# Editing an antibody Fv against a Chitinophagaceae peptidase-domain protein

The target, a peptidase S24/S26A/S26B/S26C domain-containing protein from a Chitinophagaceae bacterium: MLINLAFKMPAMNQISEIAHTVNRELATGNSSTRLLKMNGSSMVADGIKDGDILIVEENFKEVNGKIILARLEGMLLVRRMELQGRRMRLLSGGNYFAPLEVDPYADFKILGIVQFVMHPL

The starting antibody Fv: VH: EVQLVQSGAEVKKPGESLRISCKGSGYIFTDTLISWVRQMPGKGLEWMGRINPNISYTNYSPSFQGHVTLSADKSISTAYLQWSSLKASDTAIYYCARGRTTRRGPLSSWGQGTLVTVSS VL: DIQMTQSPSSLSASVGDRVTITCRASQSISNRLNWYQQKPGKAPKLLIYAASNLASGVPSRFSGRLSGTDFTLTISSLQPEDFATYYCQQFYDDPDTFGQGTKVEIK

Here is the predicted structure of the unmutated complex.
Amino acid sequence: MLINLAFKMPAMNQISEIAHTVNRELATGNSSTRLLKMNGSSMVADGIKDGDILIVEENFKEVNGKIILARLEGMLLVRRMELQGRRMRLLSGGNYFAPLEVDPYADFKILGIVQFVMHPL
Amino acid sequence: EVQLVQSGAEVKKPGESLRISCKGSGYIFTDTLISWVRQMPGKGLEWMGRINPNISYTNYSPSFQGHVTLSADKSISTAYLQWSSLKASDTAIYYCARGRTTRRGPLSSWGQGTLVTVSS
Amino acid sequence: DIQMTQSPSSLSASVGDRVTITCRASQSISNRLNWYQQKPGKAPKLLIYAASNLASGVPSRFSGRLSGTDFTLTISSLQPEDFATYYCQQFYDDPDTFGQGTKVEIK
Repeated sequence: MLINLAFKMPAMNQISEIAHTVNRELATGNSSTRLLKMNGSSMVADGIKDGDILIVEENFKEVNGKIILARLEGMLLVRRMELQGRRMRLLSGGNYFAPLEVDPYADFKILGIVQFVMHPL
Repeated sequence: EVQLVQSGAEVKKPGESLRISCKGSGYIFTDTLISWVRQMPGKGLEWMGRINPNISYTNYSPSFQGHVTLSADKSISTAYLQWSSLKASDTAIYYCARGRTTRRGPLSSWGQGTLVTVSS
Repeated sequence: DIQMTQSPSSLSASVGDRVTITCRASQSISNRLNWYQQKPGKAPKLLIYAASNLASGVPSRFSGRLSGTDFTLTISSLQPEDFATYYCQQFYDDPDTFGQGTKVEIK
């Protein structure tokens, strides 16, 4: 059941000054980093709260065990990736939602790895 | 325009390794599956397997499982077909082809083929 | 594995003829079948997907039908550029299996 959505790509203007500073520092050696606003609480047990700013690395190699930003059947979500043999599962923090089994032929794309979280005060 | 450009023809001996390439352009490489298809001289088409280059997820035909390896380097939009030890029976033309999405579906665009000749 | 039995293996026809090629699946595959055309020395080209849908740029003289596990490709009026080998391919389950091909030759 794919009803747990992280959110659409948020507007950058509410954190634009901080985001510009962070992007500049991250971009000095790598331009593949993107900032996105977390919508929802599915990853609270992993320290990601609703409204947090996620620092996402789009140039990734290893995904297993990482917190990922993905598009699944047209919906954006933030989950922990689990690869076990040929099984692909998306895990919420703690038991917020049951693990989601991903069909290897679903419309599924990993957009990046969540590396850091900024909690707006 | 969508294009799949494959590496050039190869002449090899049995037991040698080989990696051939398939470079995609004109589309988002990580949005689709890449399949590999063998055509032995004078024979029909055989599906070898496919890869999702976004996550390097592979599915192989049982006939090729353990004999070939599929891989991709998404940073350069390139898929690879690799043998660790070629056999004379690997002499064939090898095509890469892409789907339209990551779902099962038609092979909508094809590379030009790579002739691999393996002779003792 | 799902077997695709294609018939005939070859046929001879004249320009303007109606040509029908058949593939039979060894089990139900819904409409999950594609047709490809291959000319000598060239890569295959997608003609029809999901049993009956024409691919982009394919002339309307090509059509596909299914009945149970039988799939047909029809060329309503054969043209000089249609002399080629035709393959069906199922995509219902891995491995995606091809029929053995049908060569359409000039009479």

Binder residues are marked VH or VL, and unmarked residues belong to the target. Numbering runs sequentially along each chain and follows no antibody scheme.

The site combines strand residues M88, K109 and I110 with loop residues F60, E73, R86 and P104 through D107. At the start, CDR-H2 covers the hydrophobic M88 and I110, CDR-H1 makes polar contacts with K109, and both chains meet Y105. All structures and binding outcomes here are computed, not measured. Each variant is made from, and compared with, the parent sequence, meaning the best design so far.

1. Do VH N54Y and VH T102M affect binding, given that VH N54 lies against K109 and I110 and hydrogen-bonds to the I110 backbone, while VH T102 bonds to the A106 backbone? They seem to: predicted binding weakens greatly. No reliable pose emerges. Both edits replace small polar groups with bulk, which may not fit so near the target's backbone.

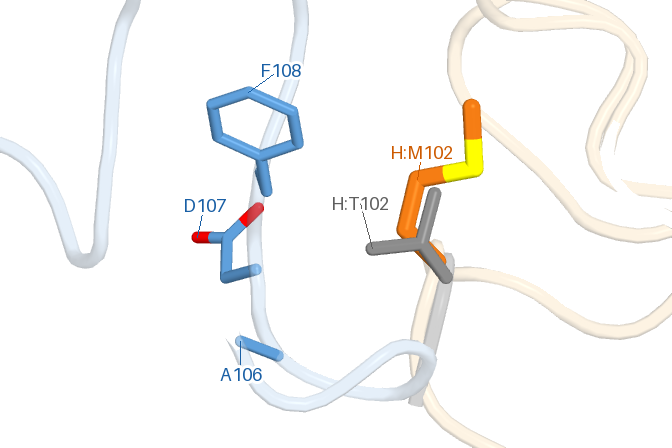
VH T102M is overlaid on the parent pose near A106, D107 and F108, with the old side chain gray, the new one orange and target residues blue. Dashes in these pictures mark polar contacts in a single prediction; only those that persist from model to model count as bonds in the text.

2. VH T30 hydrogen-bonds to K109, and VH R50 both bonds to and rests against Y105. Does the VH T30S, VH R50Y variant weaken or strengthen the association? It is predicted to weaken it sharply. Its placement is uncertain; losing arginine's hold on Y105 is a plausible cause, though the edits are not separated.

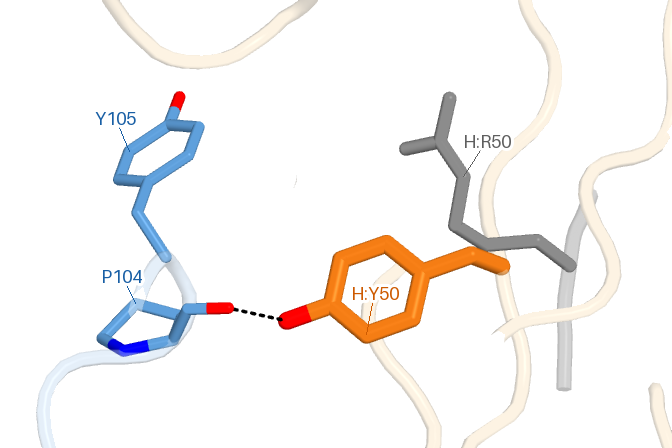
VH R50Y is shown with P104 and Y105.

3. Would VH D31L with VH N59E be preferred over the parent sequence, where VH D31 forms a salt bridge with K109 and VH N59 hydrogen-bonds to R86 and Y105? No, the parent is expected to bind far better. No dependable pose results. Leucine cannot pair with lysine's charge, which may contribute.

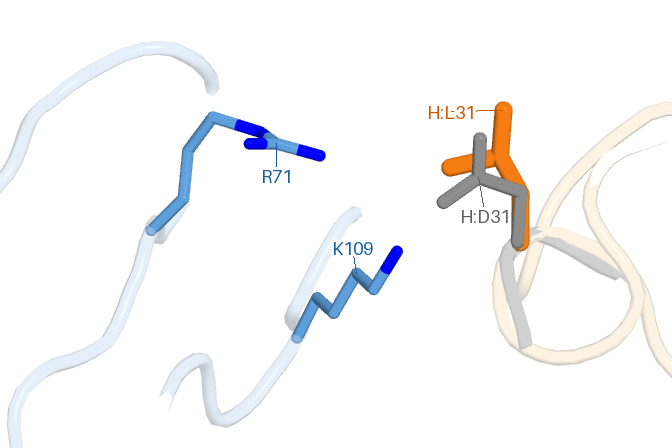
VH D31L is overlaid on the parent pose near R71 and K109.

4. VH I55 sits against M88 and I110, and VH R104, in CDR-H3, against Y105. Is VH I55L with VH R104M a good or bad idea for binding? A bad one: predicted binding drops steeply. The pose is unresolved, so contacts cannot explain why such modest edits cost so much.

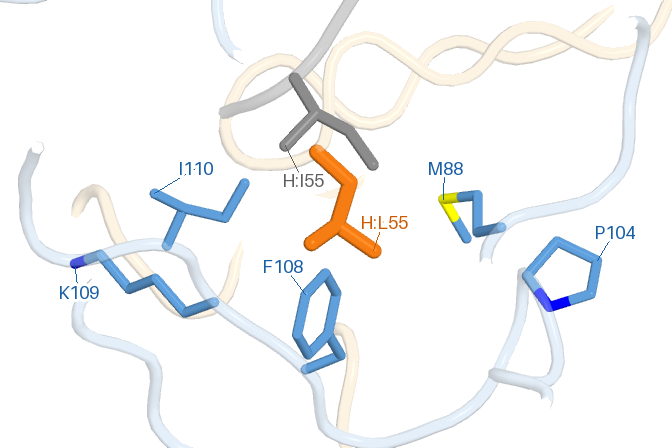
VH I55L is overlaid on the parent pose near M88, F108 and I110.

5. True or false: VH D31Y and VH N54W, replacing the K109 salt bridge partner and the I110 backbone partner, would boost affinity? False; computed affinity falls a long way. The binder has no convincing placement. Large rings are probably poor substitutes for these short polar groups.

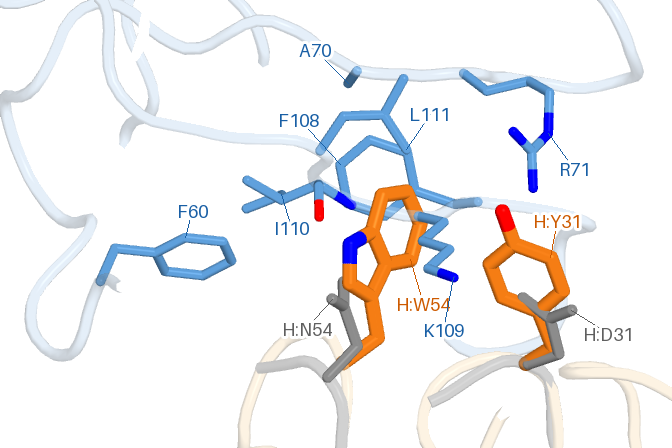
VH N54W and VH D31Y are overlaid on the parent pose near R71, K109 and I110.

6. VH L33 touches Y105, and VH I55 touches M88 and I110. Do VH L33P and VH I55P help or harm binding? Neither, in the prediction, and the parent sequence stays. The binder adopts a different pose in which neither proline keeps a steady contact, so this does not show that the original interface tolerates proline.

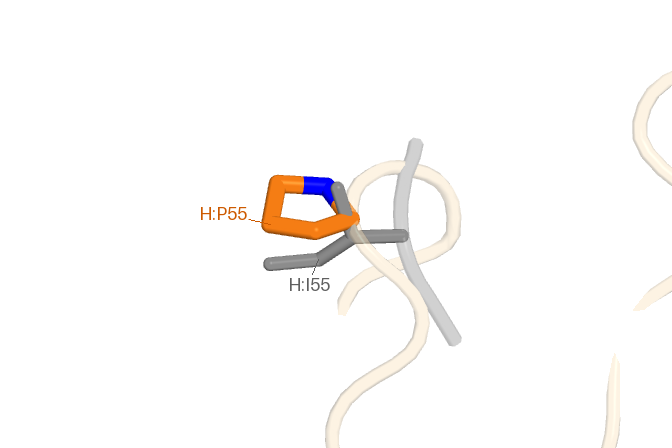
VH I55P is shown with the parent overlaid on the variant's pose and no target residue near enough to draw.

7. Do VH L33Y and VH R104Q, both replacing residues that lean on Y105, affect binding? They appear to: modelled binding weakens. The pose shifts, VH Y33 finds no lasting partner, and VH Q104 only grazes R86 and P104. Despite new packing on V63 and L83, VH Y57 loses its hold on R86 and VH R50 approaches that like charge, which may explain the decline.

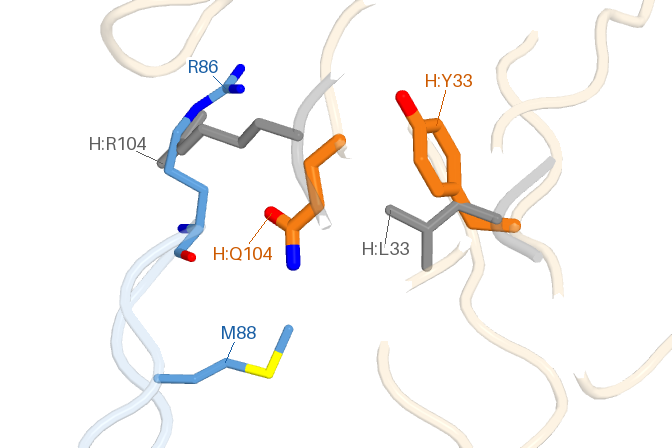
VH R104Q and VH L33Y are shown near R86 and M88, with the parent overlaid on the variant's pose.

8. Do VH I55V and VH R104G, trimming side chains that contact M88 and I110 in one case and Y105 in the other, weaken or strengthen the association? They weaken it severely in the computation. No trustworthy pose remains, perhaps because packing surface is lost and glycine loosens CDR-H3.

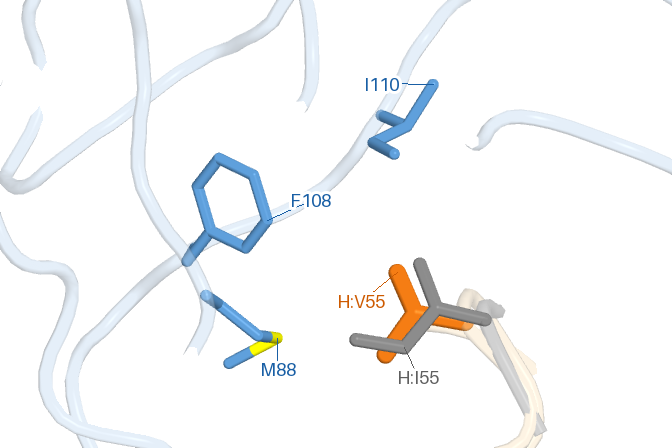
VH I55V is overlaid on the parent pose near M88, F108 and I110.

9. Would VH N54Q with VH R104S, altering the I110 backbone partner and a Y105 contact, be preferred over the parent sequence? No, the parent is predicted to bind better. In a different pose, VH Q54 rests on F60 and VH S104 hydrogen-bonds to R86. Glutamine may be too long for the original backbone bond.

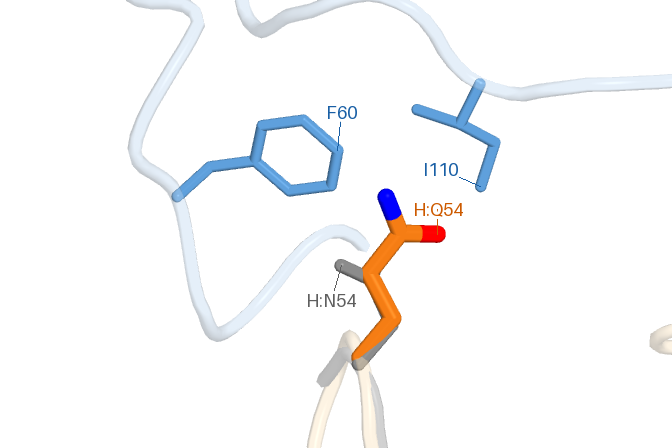
VH N54Q is shown near F60 and I110, with the parent overlaid on the variant's pose.

10. VH I28 just brushes K109, while VH Y57 contacts R86, M88 and P104 and hydrogen-bonds to the R86 backbone. Is VH I28L with VH Y57R a good or bad idea? A bad one: expected binding drops greatly. The pose is uncertain, but trading a ring for a positive charge beside R86 is the likelier culprit.

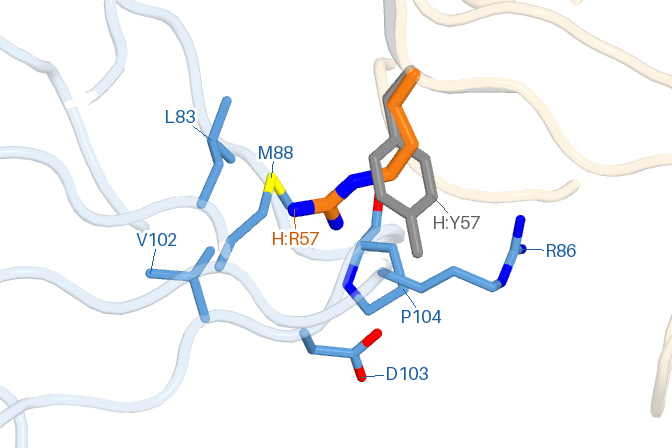
VH Y57R is overlaid on the parent pose near R86, M88 and P104.

11. True or false: VH N54F and VH Y57N, replacing the amide at I110 and the ring at R86 and M88, would raise affinity? False; predicted affinity is much lower. No pose is well supported. The site seems to suit the original order of small amide and broad ring.

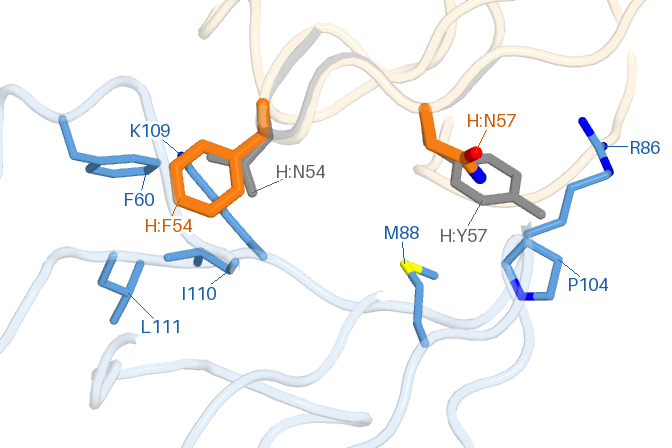
VH Y57N and VH N54F are overlaid on the parent pose near R86, M88 and I110.

12. VH Y57 bonds to the R86 backbone, whereas VH P106, in CDR-H3, has no steady contact. Do VH Y57F and VH P106G help or harm? They help predicted binding, and this variant becomes the parent sequence. In a shifted pose, VH F57 lies against L83, R86, R87 and M88. VH N59 takes up a bond to the R86 backbone, VH I55 trades M88 for V63, and VH R50 reaches P104, while some packing on F60 and K109 disappears. Dropping the hydroxyl may let the ring settle onto hydrophobic surface, although the glycine could also contribute.

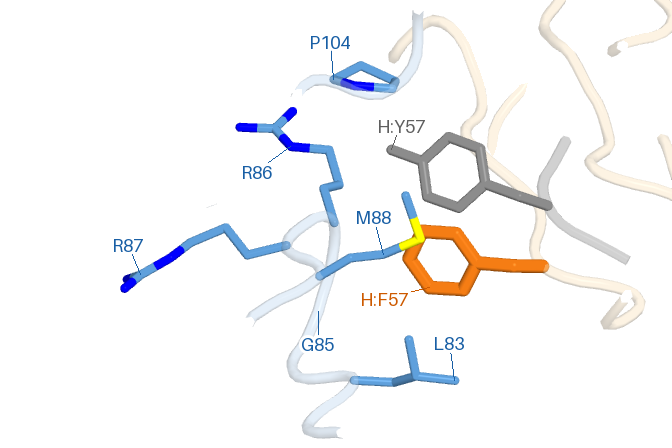
VH Y57F is shown with L83, R86, R87 and M88.

13. Do VH N59H and VH R103K affect binding, now that VH N59 bonds to the R86 backbone and VH R103 only skims target residue L2? They seem to: computed binding weakens. VH H59 keeps the bond and adds packing on R86, and VH K103 forms a salt bridge with E73. These apparent gains leave the decline unexplained.

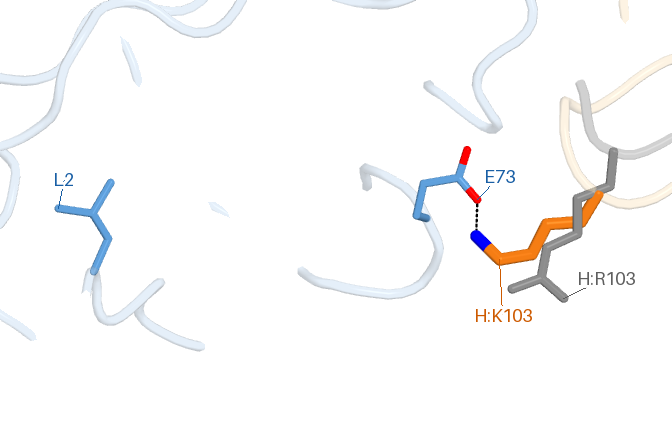
VH R103K is shown with target residues L2 and E73.

14. VH I28 lightly touches K109, and VH F57 covers L83 and R86 through M88. Does VH I28W with VH F57Y weaken or strengthen the association? It is predicted to weaken it greatly, leaving no reliable pose. The restored hydroxyl may disturb the new packing, but tyrosine supports a pose in the starting design, so tryptophan may share the blame.

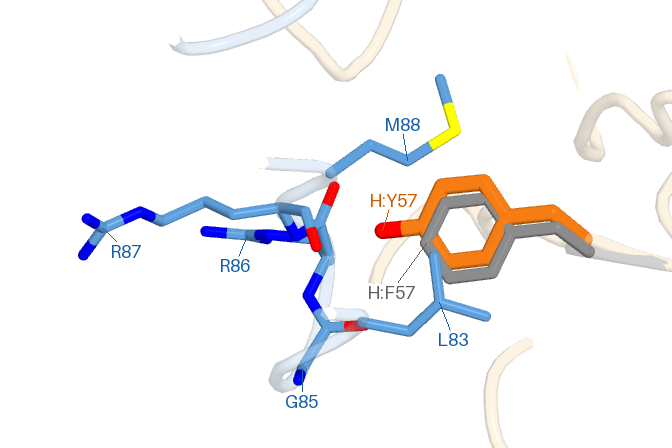
VH F57Y is overlaid on the parent pose near L83, R86 and M88.

15. Would VH L33W with VL D96E be preferred over the parent sequence, where VH L33 rests on Y105 and VL D96, in CDR-L3, hydrogen-bonds to it? Yes, it is modelled to bind better, and both edits carry forward. VH W33 contacts M88 and P104 and bonds to the P104 backbone. VL E96 keeps the Y105 bond and adds packing. Elsewhere, VH D31 gains a salt bridge with R71, VH R103 pairs backbones with Y105, and VH R50 releases Y105. Tryptophan's broad ring and NH donor, glutamate's longer reach, or both may account for the gain.

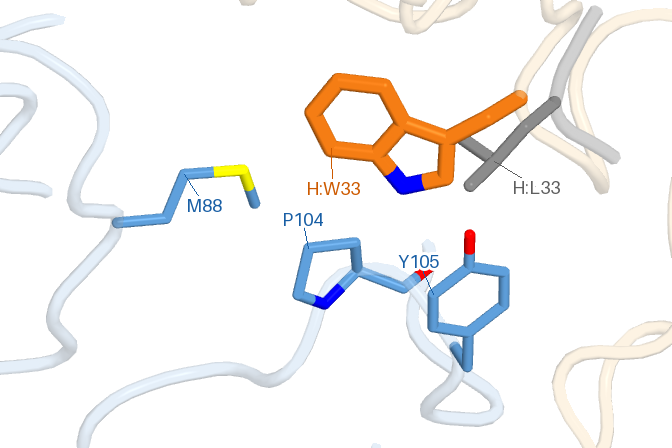
VH L33W is shown with M88, P104 and Y105.

16. VH F57 lies on L83, R86 and M88, and VL R32, in CDR-L1, forms a salt bridge with D103. Is VH F57L with VL R32Y a good or bad idea? A bad one: predicted binding falls sharply. VH L57 retains only M88, VL Y32 makes no lasting contact, and VH N59 loses its R86 backbone bond. Reduced packing and the missing charge pair could both matter.

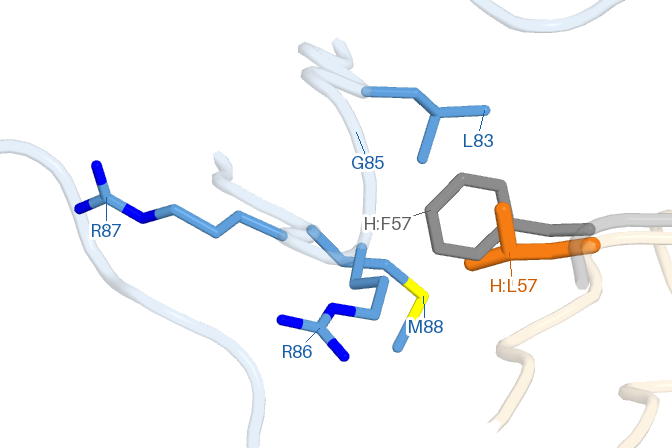
VH F57L is shown with L83, R86 and M88.

17. True or false: VH T30I and VL R32P, replacing a hydrogen-bond partner of K109 and the salt bridge partner of D103, would boost affinity? False; expected affinity is far lower. VH I30 merely rests against K109, and VL P32 has no stable partner. VH W33 loses its P104 backbone bond, and contacts around Y105 rearrange. Both variants lacking VL R32 fare poorly, suggesting that its salt bridge matters, though neither isolates it.

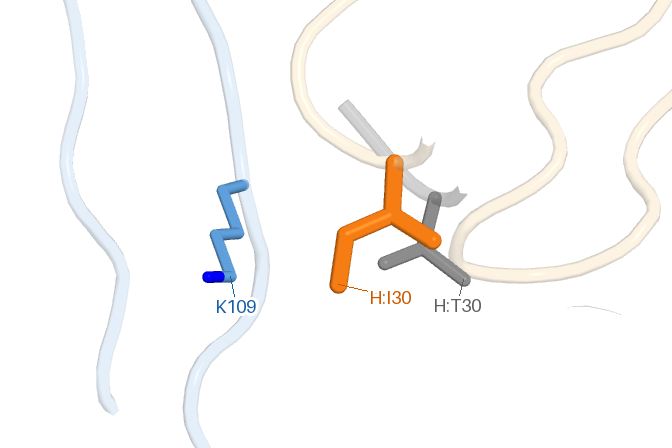
VH T30I is shown with K109.

The best design overall carries VH L33W, VH Y57F, VH P106G and VL D96E. It is predicted to bind far better than the start, with moderate confidence in its interface.

Its sequence: VH: EVQLVQSGAEVKKPGESLRISCKGSGYIFTDTWISWVRQMPGKGLEWMGRINPNISFTNYSPSFQGHVTLSADKSISTAYLQWSSLKASDTAIYYCARGRTTRRGGLSSWGQGTLVTVSS VL: DIQMTQSPSSLSASVGDRVTITCRASQSISNRLNWYQQKPGKAPKLLIYAASNLASGVPSRFSGRLSGTDFTLTISSLQPEDFATYYCQQFYDDPETFGQGTKVEIK

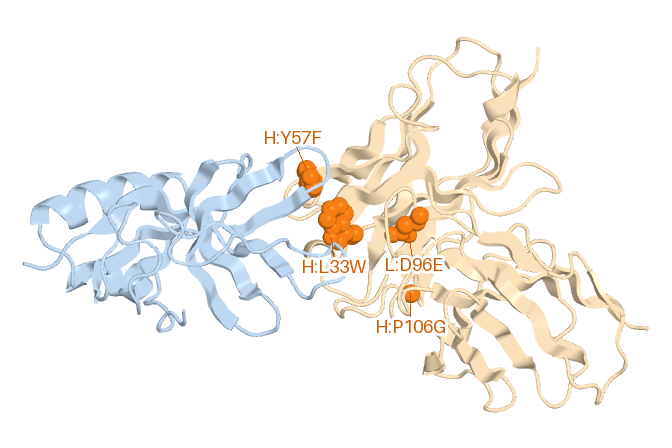
The whole final complex shows the target in pale blue, the binder in pale orange and the side chains that differ from the start as orange spheres.

Because every variant pairs two edits, what this target wants at any single position is an inference. The predictions favor hydrophobic cover for V63, L83, M88, P104 and I110, supplied by tryptophan at VH 33, isoleucine at VH 55 and phenylalanine at VH 57. They favor short polar side chains nearby: VH N54 and VH N59 for the I110 and R86 backbones, and VH T30 for K109. Glutamate at VL 96 engages Y105. Complementary charges complete the interface, with VH D31 facing R71 and K109, VH R103 facing E73, and VL R32 facing D103.

The predictions argue against enlarging VH 54, removing the ring at VH 57, or neutralizing VH 31 or VL 32. Every variant that replaces VH R104 also has weaker predicted binding.